Mutating a minibinder against a PemK/MazF family toxin

The target was a type II toxin-antitoxin system PemK/MazF family toxin from a Euryarchaeota archaeon.

Target sequence: MPLRPGSLITIPFPFTDLTAVKRRPALILIVQGEDLVVCGVTSKVSRRRDAVPLDHRGMAEGRLPAQSEVRPLKLFTIHRALIHTRVGRVSDNTFRRVVALLISSLRRGQGSGRSN

Starting binder, the initial reference: SKEEYKRKLKKMEKNIEKLEKEVKKKGATPELLEKLRDAYYAALMYMNLYGDDEEDKELFKKLKKKAAEVSKMLEQ

This is the structural model for those sequences.
Amino acid sequence: MPLRPGSLITIPFPFTDLTAVKRRPALILIVQGEDLVVCGVTSKVSRRRDAVPLDHRGMAEGRLPAQSEVRPLKLFTIHRALIHTRVGRVSDNTFRRVVALLISSLRRGQGSGRSN
Amino acid sequence: SKEEYKRKLKKMEKNIEKLEKEVKKKGATPELLEKLRDAYYAALMYMNLYGDDEEDKELFKKLKKKAAEVSKMLEQ
């Protein structure tokens, strides 16, 4: 499974004791050499306006174990060596919605809110 | 803070050293290798999220190599 924008991966996240890790899903937005710009994915669905729903039907490849949401504003960069697993790829429609939400939020300088 | 970051990273390094010594002493059991792998990745992710790329560059490179080696051993 190629590593590209729209790929869904898991990454190791340290527990508070800093000696063990928990696997966290993330969505790749940009591949830049050894670095991946990613955003968070969570199964704790909140229906926030700055989140994009993601379920099995929003996956183009691979399997999503639980209904989730993409949080485009939970951005961070990781070295590609930190990929634990490659879960799959989101649909083009889901990816476009994520990018659109991120772009609109960046242009306003604030999180997604109600249209006025 | 930068002081808290360095303190936690040093604590992680000491834990890694302890586990590496234990592997040398007791052998590379799957349980010990898994603990060591997790300790490597915890440090790598911590540096990735909170560290300075230039200050931690050599440590990151070193631990990345070690993590890959242990992960490969566990696949066998």

All structures and effects described here are computed expectations, not measurements, and real binding may differ.

Trial 1 set N48T/L49W against the reference: predicted binding was much weaker. N48, on the binder's second helix, had hydrogen-bonded to the backbone of target T77 and H79 and rested against I78 and L82, while binder L49 lay on target F13. The variant could not be placed reliably. Threonine may be too short to reach that backbone, and tryptophan too bulky beside F13.

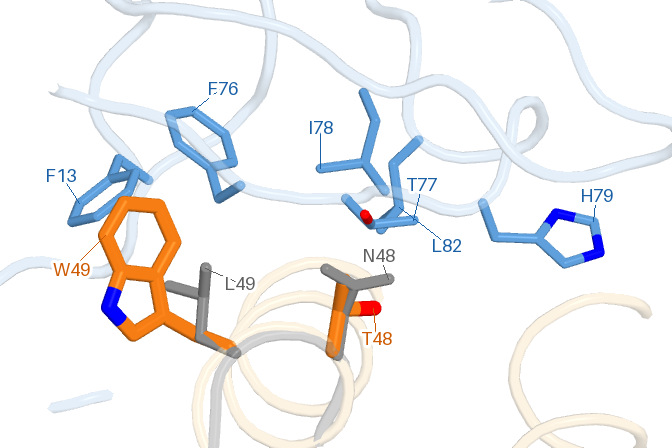
N48T/L49W laid onto the earlier design's pose, with old side chains gray, new ones orange and target residues, including F13, T77 and H79, blue. In every panel, a dashed line is a polar contact in that particular model; the description keeps to bonds found in a majority of the models.

As I read the prediction, N15S/L44I in trial 2 was a loss for binding. Binder N15, on the first helix, had only grazed target T19, and L44, on the second, had grazed target L82. Such light contacts do not readily explain why the binding mode became uncertain, though serine and the branched isoleucine both suit helices less well than leucine does.

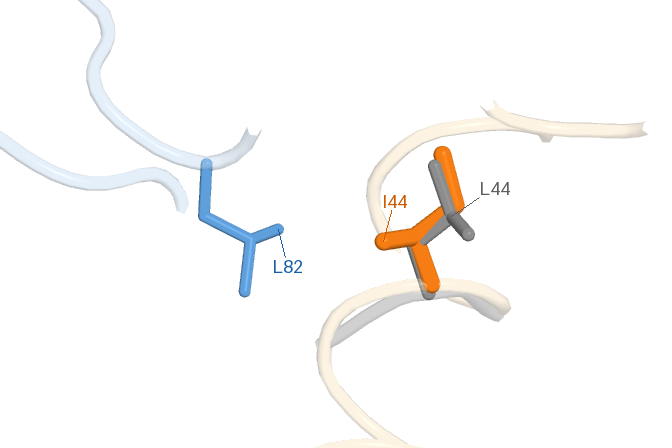
L44I beside target L82.

The trial 3 variant, L44W/Y46L, was modelled as a compromised binder, with no dependable docking position. Binder Y46 had no consistent contact to lose, so I suspect the large, rigid indole at 44 fitted poorly beside target L82. A structural role for the tyrosine remained possible.

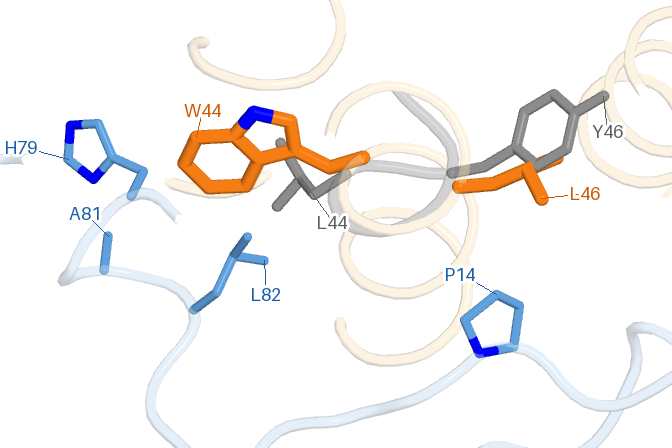
L44W/Y46L with target P14, H79, A81 and L82.

Trial 4 compared M45V/L49F with the reference: far weaker in the prediction. Binder M45 had sat in the middle of the interface, against a hydrophobic patch formed by target I11, P12, P14, I78 and L82. Valine probably could not span it, and phenylalanine at 49 added bulk near target F13. No clear arrangement of the two chains emerged.

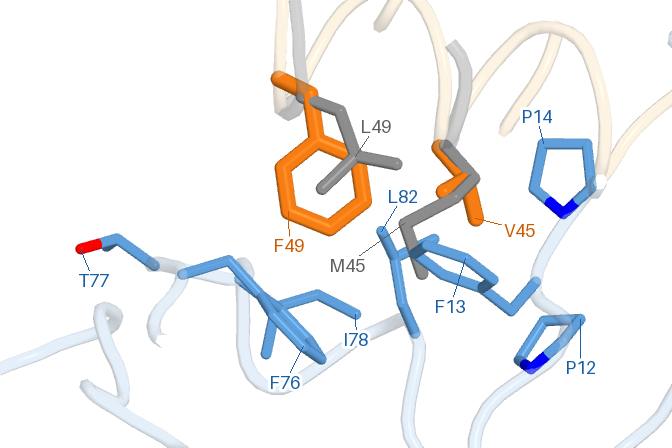
M45V/L49F with target P12, F13, P14, I78 and L82.

In trial 5, I took A42G/L44F to be a large loss for predicted binding, and its placement was unresolved. Binder A42 had been lightly in touch with target P14, L18, A20 and V21. Glycine removes that methyl group and tends to loosen a helix, while the ring at 44 may have been awkward against target L82.

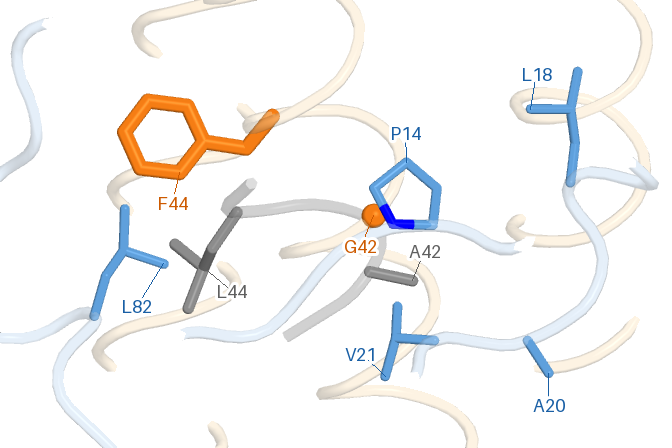
A42G/L44F with target P14, L18, A20, V21 and L82.

Variant L44V/M45L, in trial 6, behaved computationally as a badly compromised binder. Both positions stayed hydrophobic, yet the model no longer settled on a complex. That suggested shape mattered: leucine is branched and may not follow methionine's path between target P12 and I78, and valine at 44 has less reach toward target L82.

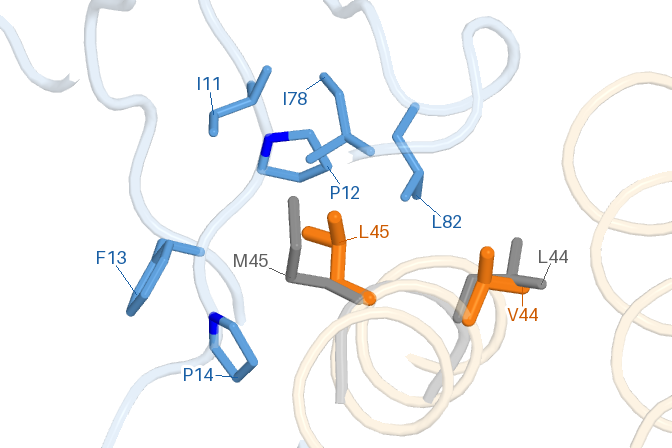
L44V/M45L laid onto the earlier design's pose, with target I11, P12, P14, I78 and L82.

For Y46N/N48H in trial 7, expected binding was much weaker than for the reference, and the docking was ambiguous. Histidine can form hydrogen bonds, but its ring probably could not reproduce the geometry of binder N48 against the backbone of target T77 and H79. Asparagine at 46 replaced no regular contact, though it may have weakened the helix.

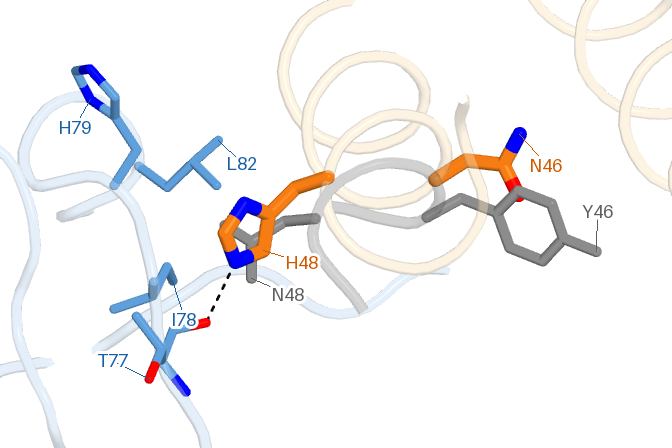
Y46N/N48H with target T77, I78, H79 and L82.

To my eye, A39E/Y41W in trial 8 was a heavy loss for modelled binding. Binder A39 had just brushed target T19, and Y41 had leaned on target P12 and L82. One mutation put a charge close to the target's loop and the other enlarged a ring that was already engaged. Either could explain the lack of a convincing complex.

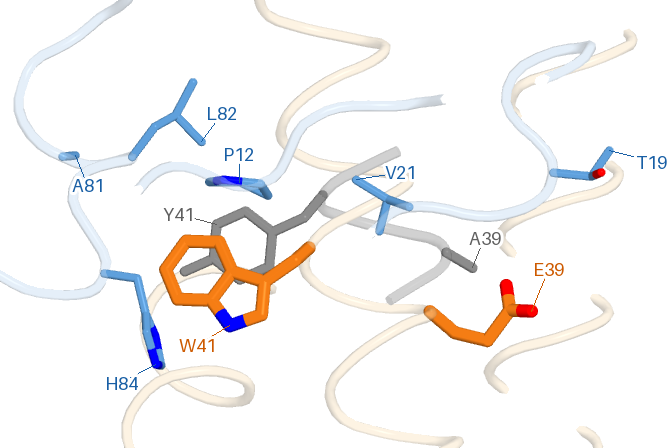
A39E/Y41W with target P12, T19, V21 and L82.

Trial 9's variant, D38I/K64N, came out as a poorer predicted binder, with its position in doubt. Binder D38 had touched target V21, and K64, on the third helix, had lain against target A81. Isoleucine might seem a natural partner for valine, but it removes a charge that may have been useful. The asparagine's share in the loss could not be separated.

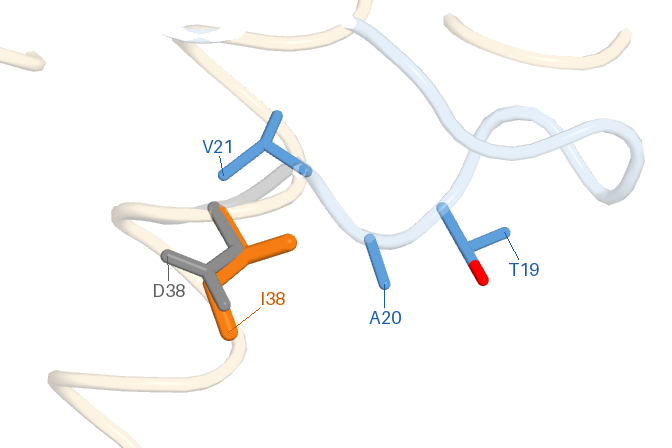
D38I laid onto the earlier design's pose, with target T19, A20 and V21.

Trial 10 put M45K/F60V against the reference: much weaker by computation, and without a credible binding mode. Lysine is long and flexible like methionine, but would bring a charge into the target's hydrophobic patch. On the binder's third helix, valine was probably too small to replace the ring of F60 against target H79.

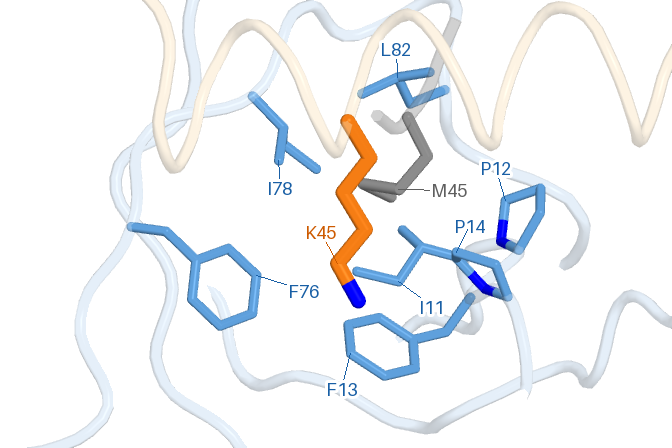
M45K with target I11, P12, P14, I78 and L82.

I read D38W/A42F, trial 11, as a major loss for predicted binding. Binder residues 38 and 42 sit one helical turn apart, and both had been close to target V21. Large aromatics there probably held the helix off the target, which would fit the absence of a well-defined complex.

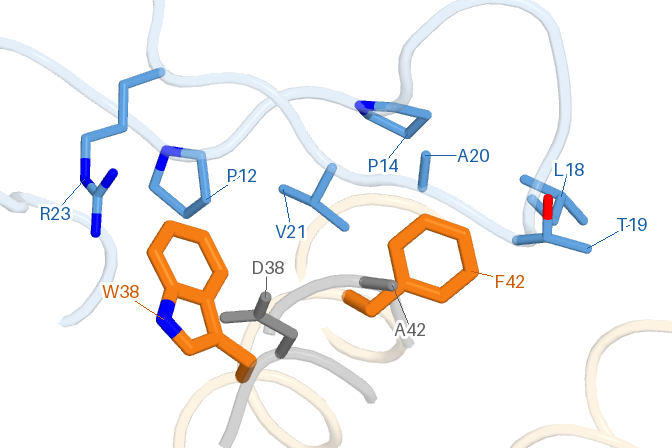
D38W/A42F with target P14, L18, A20, V21 and R23.

In trial 12, variant R37L/L44M was modelled as an improved binder and became the reference. Binder residue 37 made no lasting contact as either arginine or leucine. M44, however, packed properly against target L82, which leucine had only skimmed. Binder A42 also settled onto target P14, and F60 onto L82. An unbranched, flexible chain plausibly fitted where branched and aromatic ones had not, although R37L may have contributed too.

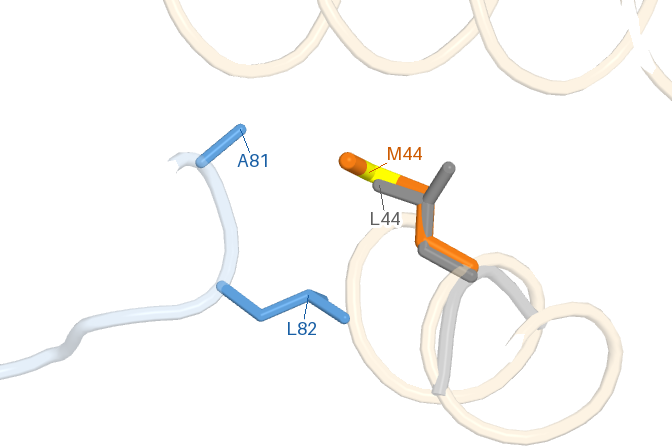
L44M with target A81 and L82.

Trial 13 weighed A39K/M45F against this new reference: weaker in the prediction. Binder M45 had been contacting target F13 as well as the rest of its patch. Phenylalanine kept the hydrophobic character but perhaps could not bend to that surface, and lysine added length and charge near target T19. The variant's docking was uncertain.

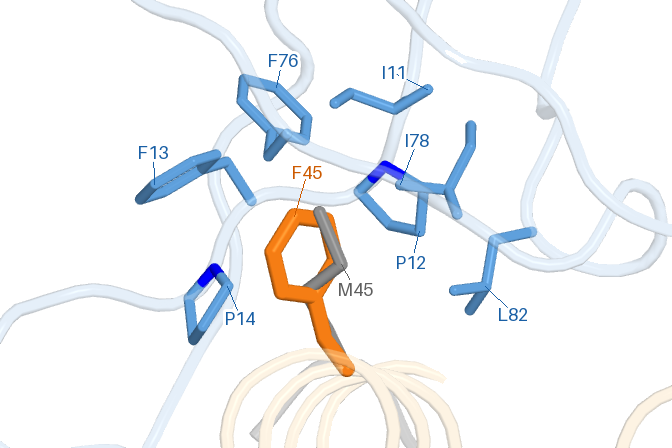
M45F with target I11, P12, F13, P14, I78 and L82.

As I see it, Y41W/M45Q in trial 14 was a severe loss for expected binding, leaving no trustworthy placement. Glutamine has roughly methionine's reach, but its polar amide is a poor match for target I11 and I78. The tryptophan again replaced binder Y41 against target P12, so the blame could be shared.

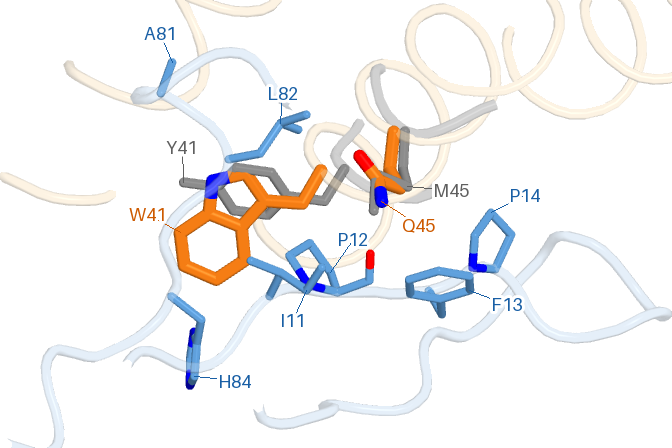
Y41W/M45Q with target I11, P12, F13, P14 and L82.

Variant M12A/N15H, trial 15, behaved as a better binder in the model and took over as the reference. On the binder's first helix, A12 still met target L18 despite its smaller size, and H15 rested on target T19, which asparagine had hardly reached. Binder K8 gained a hydrogen bond to the backbone of target T16, and A42 shifted its packing from target P14 to L18. My inference is that less bulk at 12 and a broader face at 15 together let this target loop nestle closer.

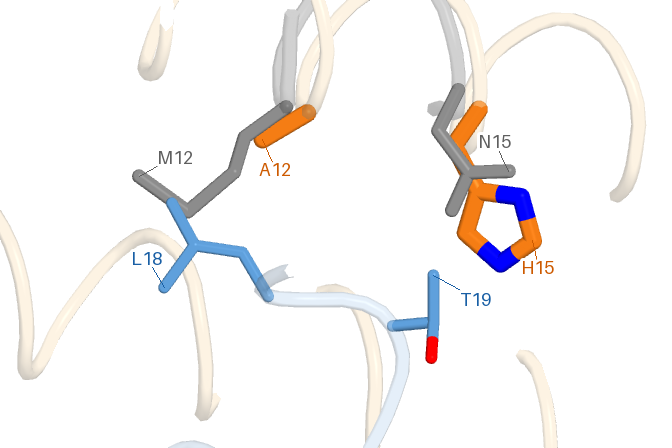
M12A/N15H with target L18 and T19.

Trial 16 compared E58K/K64A with the reference: predicted binding was stronger, and both third-helix mutations were carried forward. Binder residue 58 had no stable target contact before or after, and A64 only brushed target A81, where lysine had packed. The contacts therefore do not explain the gain. Altered charge distribution or helix stability might.

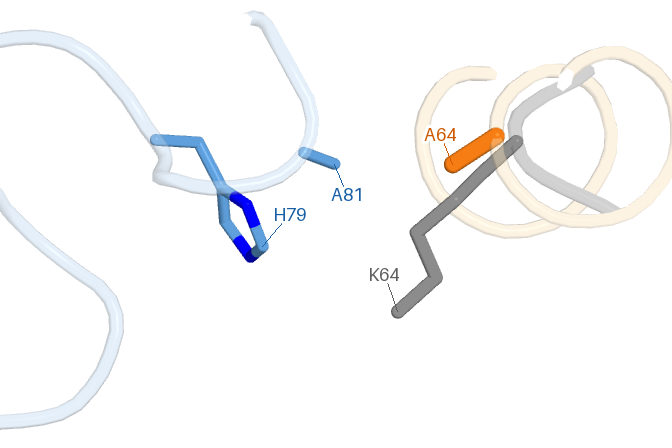
K64A with target H79 and A81.

In trial 17, I judged D38G/N48R a large loss for predicted binding, and the reference stood. Binder D38 had by then been forming a salt bridge with target R23 as well as packing on V21. Glycine lost the bridge and only grazed target T19, A20 and V21. Binder R48 found a salt bridge with target D35 and lay against H79 and L82, but gave up the backbone hydrogen bonds and the contact with I78. Binder M45 also came away from target I11 and P12. The new charge pair evidently did not compensate.

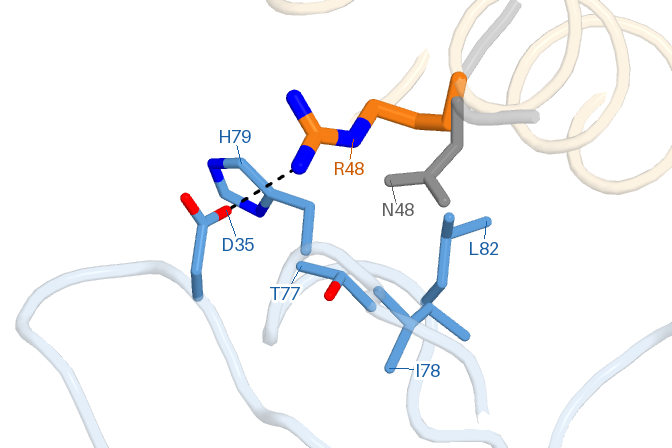
N48R with target D35, T77, I78, H79 and L82.

The best design was the trial 16 variant, carrying M12A/N15H/R37L/L44M/E58K/K64A. It was predicted to bind far better than the start, with a confidently modelled interface.

Final sequence: SKEEYKRKLKKAEKHIEKLEKEVKKKGATPELLEKLLDAYYAAMMYMNLYGDDEEDKKLFKKLAKKAAEVSKMLEQ

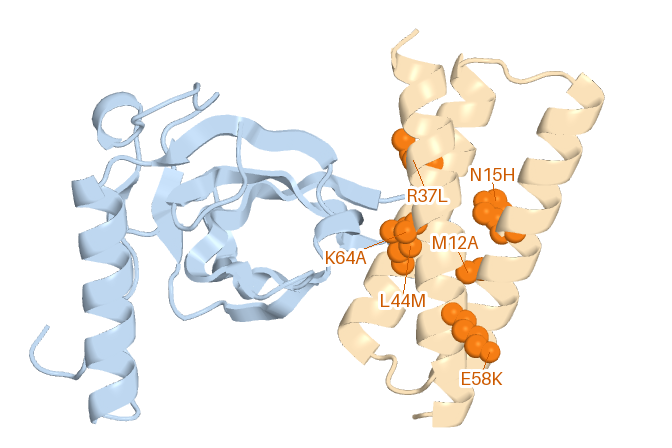
The final complex, with the target pale blue, the binder pale orange and side chains that differ from the start as orange spheres.

Every mutation came in a pair, so preferences at single positions are inferences. The predictions favor a binder anchored by its second helix, with a flexible, hydrophobic M45 on target I11, P12, P14, I78 and L82, and the amide of N48 on the backbone of target T77 and H79. Around these, they favor methionine at binder 44 against target A81 and L82, Y41 on target P12, F60 on target H79 and L82, and an acidic D38 opposite target R23. The target's T16 to T19 loop appears best served by small alanines at binder 12 and 42, which joined K8 and Y46 around target L18, with K8 also bonding to the T16 backbone and H15 covering T19.

The predictions argue against replacing binder M45 or N48, even with similar residues, and against β-branched or aromatic side chains at 44. Variants with tryptophan at 41, larger rings in place of L49, charges at 39, or glycine or bulky hydrophobics at 38 and 42 were also all expected to bind less well.